# Shaping a nanobody against the Rrp4 S1 domain

The starting design is a 125-residue nanobody modelled on the S1 motif domain of exosome complex component Rrp4 from Thermosphaera aggregans.

Target sequence: DDLVIGIVENVGVTAWTLDIRSPYPGVLNASEVIEGFNPLIHNLRNYLDTGDFVIGRIALFDRTRDPVITVKGK

Starting nanobody: QVQLQESGGGLVQAGGSLRLSCAASGRTSSILANGWFRKAPGKEREFVAAIDRSGDSTYYADSVKGRFAFSRDNAKNTVYLQMNSLKPEDTAVYYCVAQNVVRDDDGRYVLINYWGQGTQVTVSS

Here is the predicted structure of the unmutated complex.
């Protein structure tokens, strides 16, 4: 549950890609940020844009895929 | 809503020090973390430092580690960036940012960043 600082690199349709100072980019799913996320009405760029920062935790990382970041529980 | 106001920028000789302040007003209880970013002409905005809500955990970009110290005074709703051993390369507009949880117009909780307007730091050689 160590904290991680992520800087938004890319804004996707359902997730952001974060630079977490690691060989792997972090994945922050829209549902972590937007309660009741609906891709038909929510534009991720309106919430977090390239260059924004996120303090979160690594929720899932097994070194076979990019780490999943969570902001919930804190 | 949270409003952030930076202060403490200015002109300083290389090797000198400045202390930046970022005062928060509004719904400050919604702030989960603060950060400092900087933007120099011709460069992309870069991360400088972050601090958690309690002030116990701080994080620094490699370029400033050991020279800058980030601290928080929750009684004053203010965070500080002490900048020592300043170099011309530190010249930039410094922006304060807060990571918040707020309710949107539909009453849903969302995570959002609020940014200050920036303060100029100029380090002369």
């Amino acid at each position: 549950d160590d904290l991680v600082i992520g800087i938004v690199e890319n804004v996707g349709v359902t997730a952001w890609t974060l630079d977490i100072r690691s060989p792997y980019p972090g994945v922050l799913n829209a549902s972590e940020v937007i309660e009741g996320f609906n891709p038909l009405i929510h534009n991720l760029r309106n919430y977090l844009d390239t260059g924004d920062f996120v303090i979160g935790r690594i929720a899932l990382f097994d070194r076979t895929r990019d780490p999943v970041i969570t902001v919930k529980g804190k | 809503q949270v409003q952030l106001q930076e202060s403490g920028g200015g002109l300083v000789q290389a090797g000198g020090s400045l202390r930046l302040s970022c005062a928060a007003s509004g719904r400050t209880s919604s702030i989960l973390a603060n950060g400092w970013f900087r933007k120099a002409p011709g460069k992309e905005r870069e991360f400088v430092a972050a601090i958690d809500r309690s002030g116990d955990s701080t994080y620094y970009a490699d370029s400033v580690k050991g020279r800058f110290a980030f601290s928080r005074d929750n009684a004053k709703n203010t965070v500080y960036l002490q900048m020592n051993s300043l170099k011309p390369e530190d010249t930039a507009v410094y922006y304060c940012v807060a990571q918040n949880v707020v309710r949107d117009d539909d009453g849903r909780y969302v995570l959002i960043n609020y940014w200050g307007q920036g303060t100029q730091v100029t380090v002369s050689s």

Every structure and binding effect here comes from computation, not experiment. Numbering runs sequentially along each chain, without an antibody numbering scheme.

The nanobody lies across the target's hydrophobic strands. Its Phe37, Phe47 and Tyr59 together cover target Leu3, Ile5, Ile7 and Phe53, while its Ala33 meets Ile55 and its Val97 meets Phe53. Binder residues 108 to 111, in CDR3, run alongside target Val33 to Glu35. Each round mutates the best design so far, the incumbent.

## Round 1: N34D, V110I

Carrying N34D and V110I, the modelled complex appears about as stable as the incumbent, which stays. In CDR3, Ile110 rests on target Ile34 and Tyr47 just as valine does, so the extra carbon finds no new partner. In CDR1, Asn34 has no steady contact, and aspartate only grazes target Phe53.

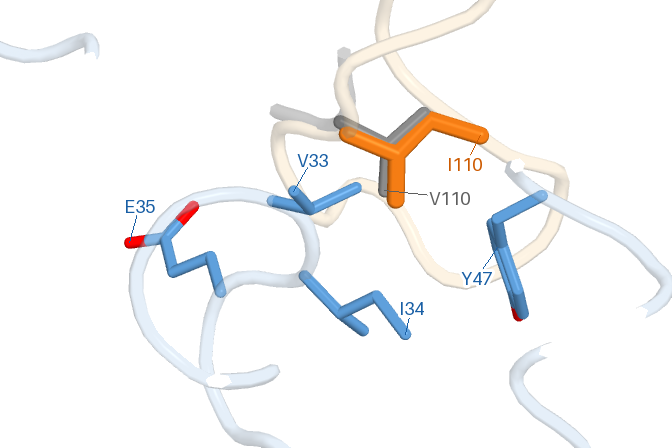
V110I near target Val33, Ile34, Glu35 and Tyr47, with the old side chain gray, the new one orange and target residues blue. These views use one predicted model apiece and draw its polar contacts as dashes; the discussion ignores those that don't recur across predictions.

## Round 2: A50V, A98P

With A50V and A98P, predicted binding drops, and the pose becomes uncertain. Ala50 in CDR2 brushes target Ile5 and Ile55, while Ala98 in CDR3 has no steady contact. Valine might crowd the interface, or proline might distort the base of the loop; the pair cannot tell us which.

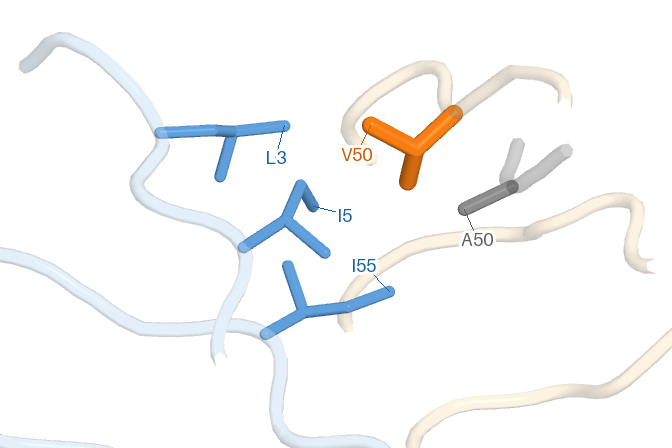
A50V beside target Leu3, Ile5 and Ile55.

## Round 3: A33I, G35N, Y109W

For predicted binding, A33I, G35N and Y109W together are very harmful, leaving no reliable pose. Beforehand, Ala33 sits against target Ile55, Gly35 makes no steady contact, and Tyr109 hydrogen-bonds to target Glu35 through its backbone. All three grow, so crowding is plausible but cannot be assigned.

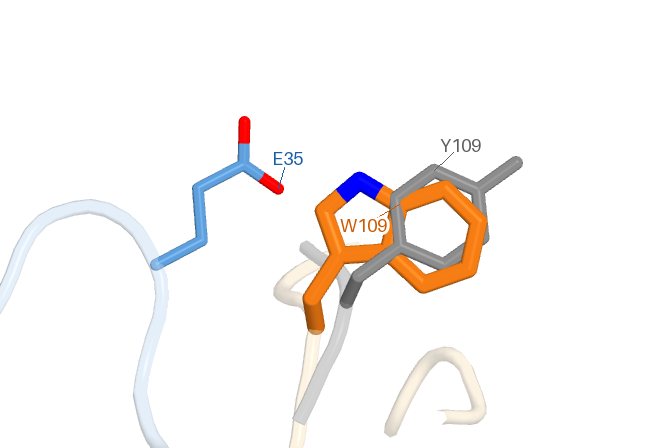
Y109W beside target Glu35.

## Round 4: G35L

Under G35L, the interface is expected to become much weaker, with no dependable placement. Binder Gly35 has no steady target contact, yet this one change is enough. Glycine probably leaves necessary room, either within the nanobody or beneath target Phe53.

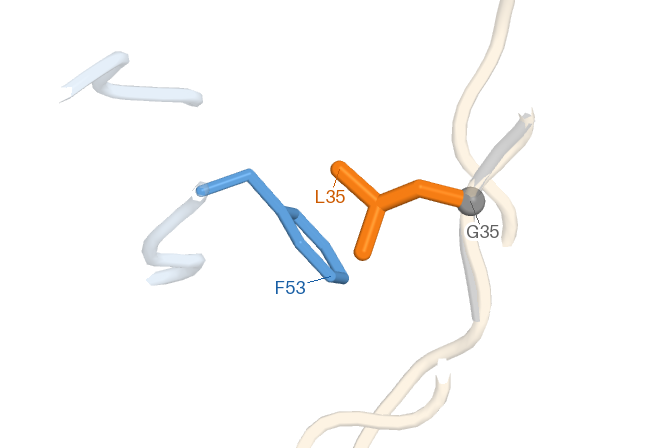
G35L near target Phe53, with the variant laid onto the earlier pose.

## Round 5: D52N

Engineered into the incumbent, D52N preserves predicted binding and is not kept. This CDR2 position goes from no steady contact to a glancing one with target Leu3. Its negative charge seems to matter little.

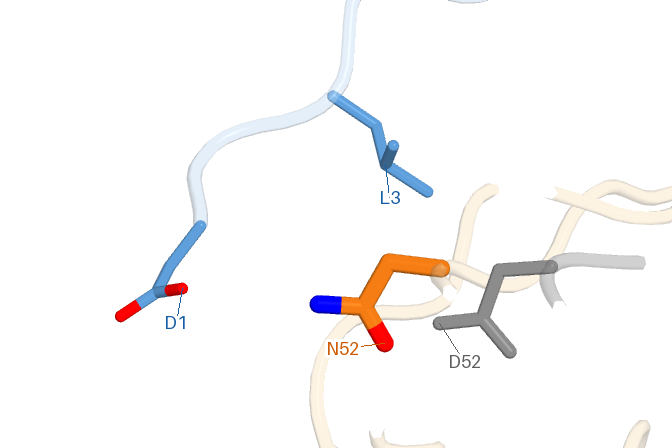
D52N near target Asp1 and Leu3.

## Round 6: G35L, Q99E, I112T

Carrying G35L, Q99E and I112T, the modelled complex appears far less stable and cannot be placed with confidence. In the incumbent, Gln99 lies against target Ile55 and hydrogen-bonds to its backbone, while Ile112 has no steady contact. G35L alone suffices for such a loss, so we learn little about its companions.

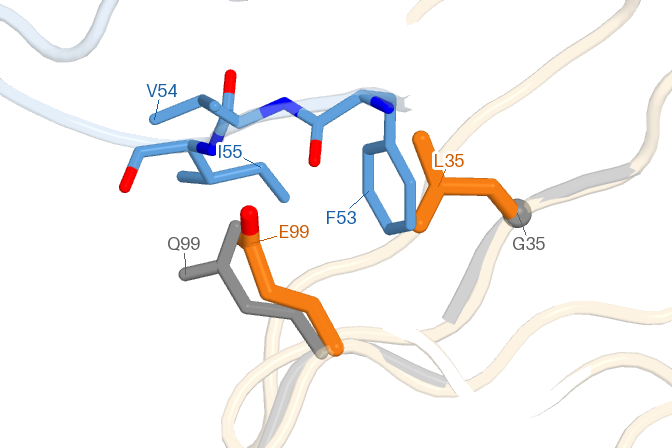
Q99E and G35L near target Phe53, Val54 and Ile55, with the variant laid onto the earlier pose.

## Round 7: R53L

With R53L, predicted binding holds steady, and the incumbent stays. Neither arginine nor leucine at this CDR2 position keeps contact with the target. Added hydrophobicity presumably needs a surface within reach.

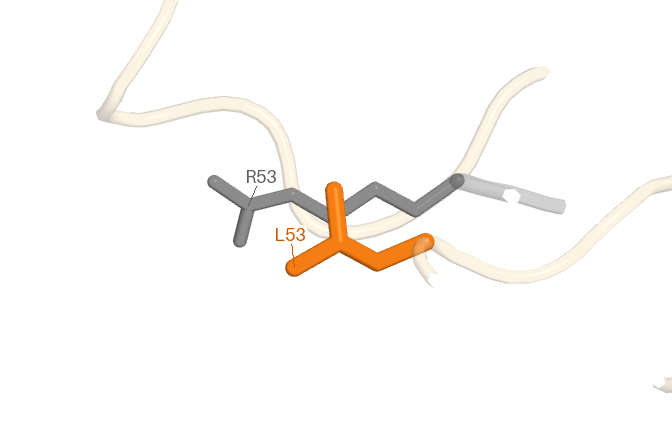
R53L, with no target residue close enough to draw.

## Round 8: Y109F

For predicted binding, Y109F is inconsequential and is set aside. Both residues hydrogen-bond to target Glu35 through the binder's main chain, which would explain why the tyrosine hydroxyl is dispensable.

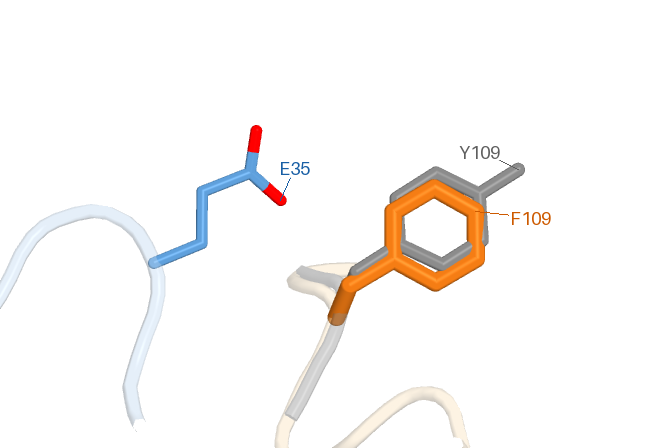
Y109F beside target Glu35.

## Round 9: R108N, V110F

Under R108N and V110F, the interface is expected to become stronger, giving a new incumbent. Position 108 trades a hydrogen bond to target His42 for contact with Glu35. Phe110 keeps valine's partners, target Ile34 and Tyr47, and its broad ring plausibly covers them better, though both mutations share the credit. The gain comes despite binder Gln99 no longer packing against Ile55, nor binder Asn113 against Phe53.

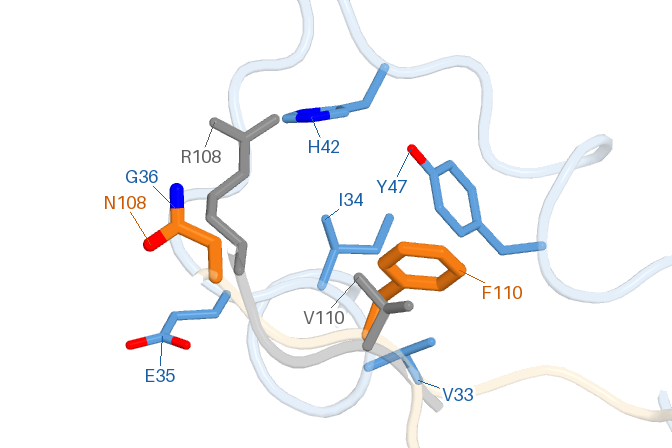
V110F and R108N among target Val33, Ile34, Glu35, His42 and Tyr47.

## Round 10: N34T, F110V

Engineered into the incumbent, N34T and F110V loosen predicted binding. Threonine loses Asn34's faint touch on target Phe53. Val110 still reaches target Ile34 and Tyr47, but offers them less surface than the ring. This round alone cannot separate the two effects.

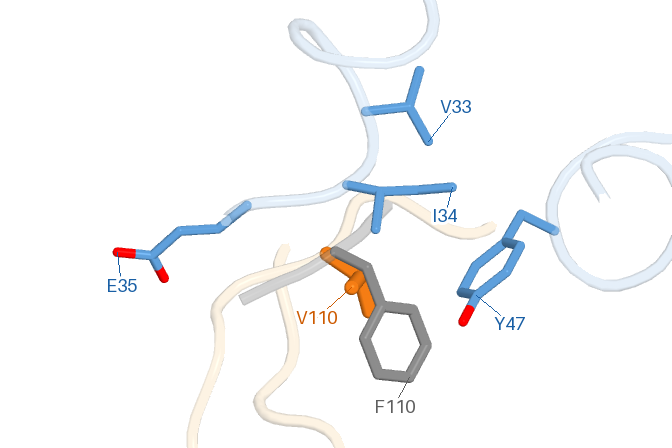
F110V near target Val33, Ile34, Glu35 and Tyr47.

## Round 11: F110D

Carrying F110D, the modelled complex appears less stable, and its pose is doubtful. The ring against target Ile34 and Tyr47 gives way to a short, charged side chain. Burying a carboxylate on that largely nonpolar patch would cost hydration with little in return.

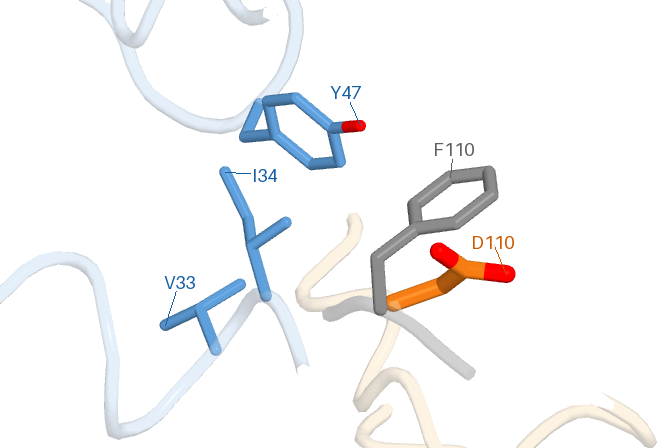
F110D near target Val33, Ile34 and Tyr47.

## Round 12: N34T

With N34T alone, predicted binding holds steady, and the incumbent stays. Position 34 loses its light touch on target Phe53, while binder Asn113 settles against that ring again. This points to F110V as the likely cause of the loss in round 10.

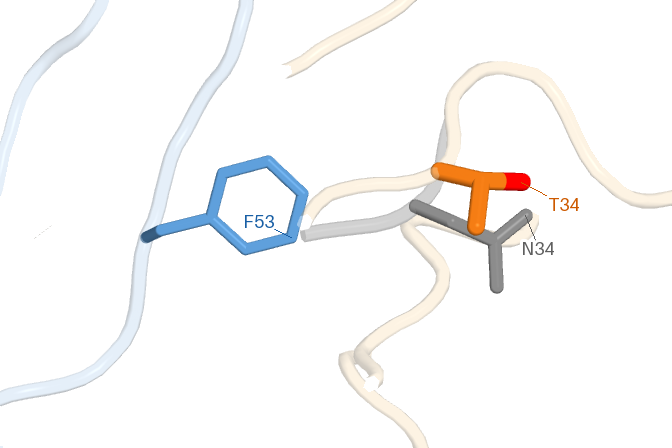
N34T near target Phe53.

## Round 13: G35I

For predicted binding, G35I is severely harmful, and no trustworthy pose emerges. In this incumbent, Gly35 just grazes target Phe53. Isoleucine fares like leucine, supporting the inference that there is no room for bulk here.

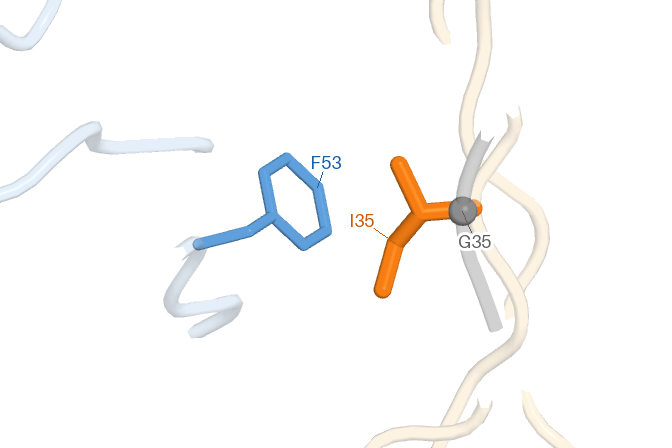
G35I near target Phe53.

## Round 14: A33D, A98L, Y109F

Under A33D, A98L and Y109F, the interface is expected to become much weaker, with its geometry unresolved. Y109F, at the contact with target Glu35, is neutral in round 8, so suspicion falls on the others. Aspartate replaces an alanine lying against hydrophobic target Ile55, and leucine enlarges one that skims target Phe53.

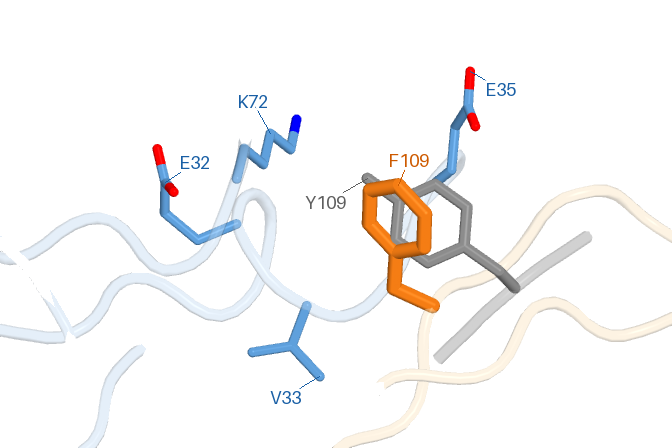
Y109F near target Glu32, Val33, Glu35 and Lys72.

## Round 15: Q99L

Engineered into the incumbent, Q99L greatly tightens predicted binding and is carried forward. Gln99 rests on target Phe53 and hydrogen-bonds to the backbone of Ile55. Leucine gives up that bond but packs against both Phe53 and Val54.

Other contacts form too: binder Ala33 with target Phe53, Phe47 with Ile7, and Ala50 with Ile5. A nonpolar side chain of similar size seems to seat the whole face better, outweighing the lost hydrogen bond.

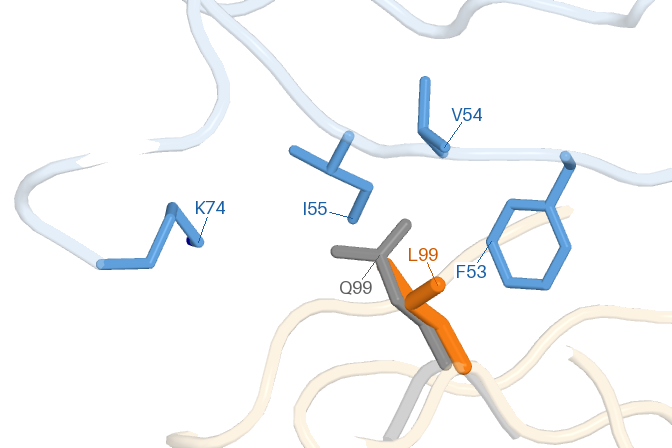
Q99L near target Phe53, Val54, Ile55 and Lys74.

## Round 16: F110V, L111W

Carrying F110V and L111W, the modelled complex appears far less stable. Trp111 keeps leucine's partners, target Val33 and Val71, adds Leu48 and Val54, and hydrogen-bonds to the backbone of Ile55. However, the main-chain bond to Val33 disappears, and position 110 loses hold of Ile34 and Tyr47. The indole may displace the loop, although F110V is already suspect. More contacts at one residue need not mean a better interface.

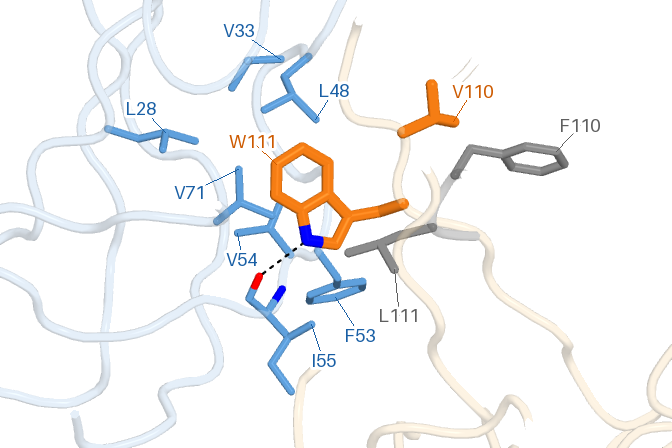
L111W and F110V near target Val33, Leu48, Val54, Ile55 and Val71, with the old binder laid onto the new pose.

## Round 17: N34V, V101R, Y109L

With N34V, V101R and Y109L, predicted binding rises, and this becomes the incumbent. Val34 grazes target Phe53 as asparagine does, Arg101 newly brushes target Val71, and Leu109 keeps the backbone bonds to target Glu35. Binder Tyr59 gains contact with Ile55, while Ala50 loses Ile5. These small shifts do not clearly explain the gain, and no single mutation can claim it.

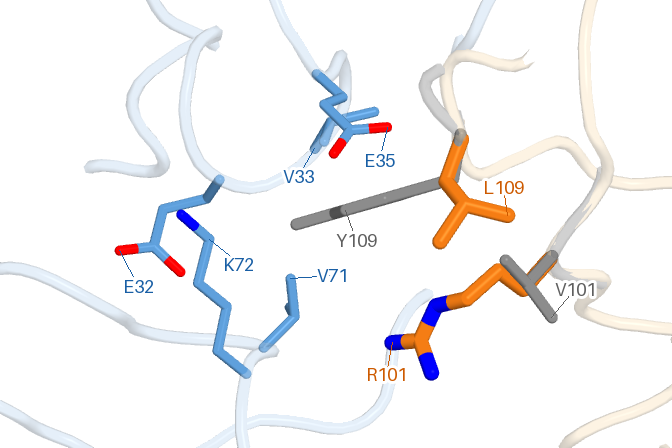
Y109L and V101R near target Glu32, Val33, Glu35, Val71 and Lys72.

## Round 18: S57G, L99F

For predicted binding, S57G and L99F are very harmful, leaving the placement uncertain. Ser57 in CDR2 only skims target Leu3, whereas Leu99 sits against target Phe53 and Val54. A rigid ring may be too large for that site, though glycine could also unsettle CDR2.

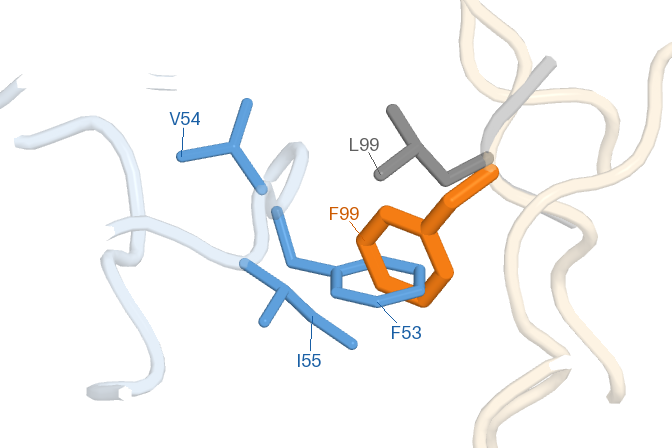
L99F near target Phe53, Val54 and Ile55, with the variant laid onto the earlier pose.

## Round 19: L109P, F110V

Under L109P and F110V, the interface is expected to become much weaker. Proline has no backbone NH to donate, and position 109 loses its hydrogen bonds to target Glu35, now only brushing it and Val33. Val110 still meets target Tyr47, with a smaller surface than phenylalanine. Both changes may contribute.

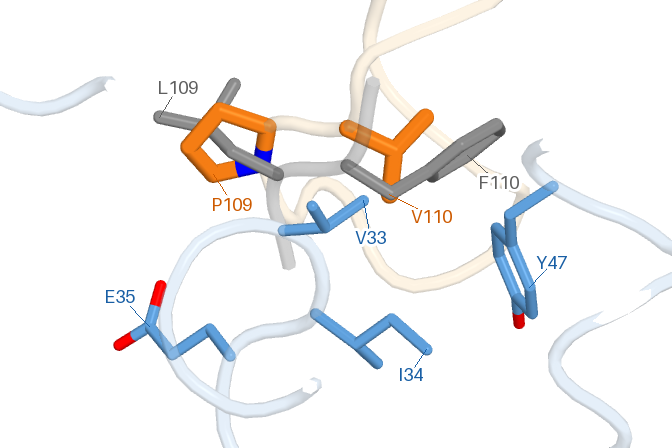
L109P and F110V near target Val33, Ile34, Glu35 and Tyr47.

## What the target wants

The best design comes from round 17 and carries N34V, Q99L, V101R, R108N, Y109L and V110F. Its interface is confidently modelled, and its predicted binding is far better than the starting design's.

Final nanobody: QVQLQESGGGLVQAGGSLRLSCAASGRTSSILAVGWFRKAPGKEREFVAAIDRSGDSTYYADSVKGRFAFSRDNAKNTVYLQMNSLKPEDTAVYYCVALNRVRDDDGNLFLINYWGQGTQVTVSS

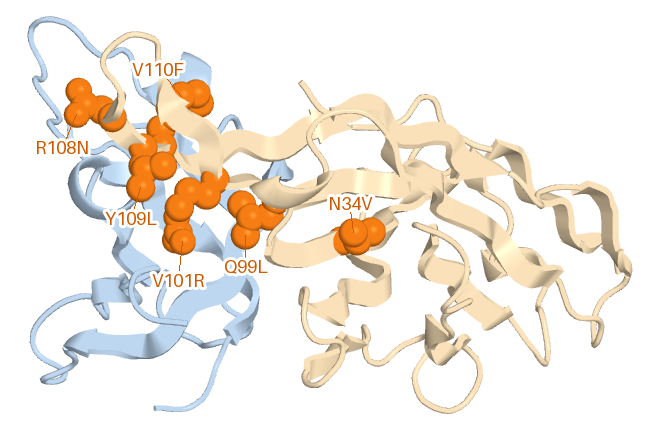
The final complex, with the target pale blue, the binder pale orange and side chains that differ from the start as orange spheres.

The predictions favor close nonpolar cover of the target's strands. Binder Ala33, Phe37, Phe47, Tyr59 and Val97 supply it over target Leu3, Ile5, Ile7, Phe53 and Ile55. Leucine at binder position 99, against Phe53 and Val54, is the clearest single gain. At the rim, binder Asn113 and Trp115 hydrogen-bond to the backbone of target Phe53 and to Asp52, respectively.

They also favor CDR3 pairing its backbone with target Val33 and Glu35. Binder position 109 accepts tyrosine, phenylalanine or leucine, all of which keep those bonds. Position 110 does best with an aromatic ring against target Tyr47, and Leu111 suits target Val33 and Val71. Binder positions 34, 52 and 53 tolerate the changes tried.

Above all, the predictions argue against bulk at binder Gly35, and also against aspartate or a return to valine at 110. Proline at 109, tryptophan at 111, phenylalanine at 99 and replacements for the alanines at 33, 50 and 98 deserve caution, though each is seen only alongside other mutations.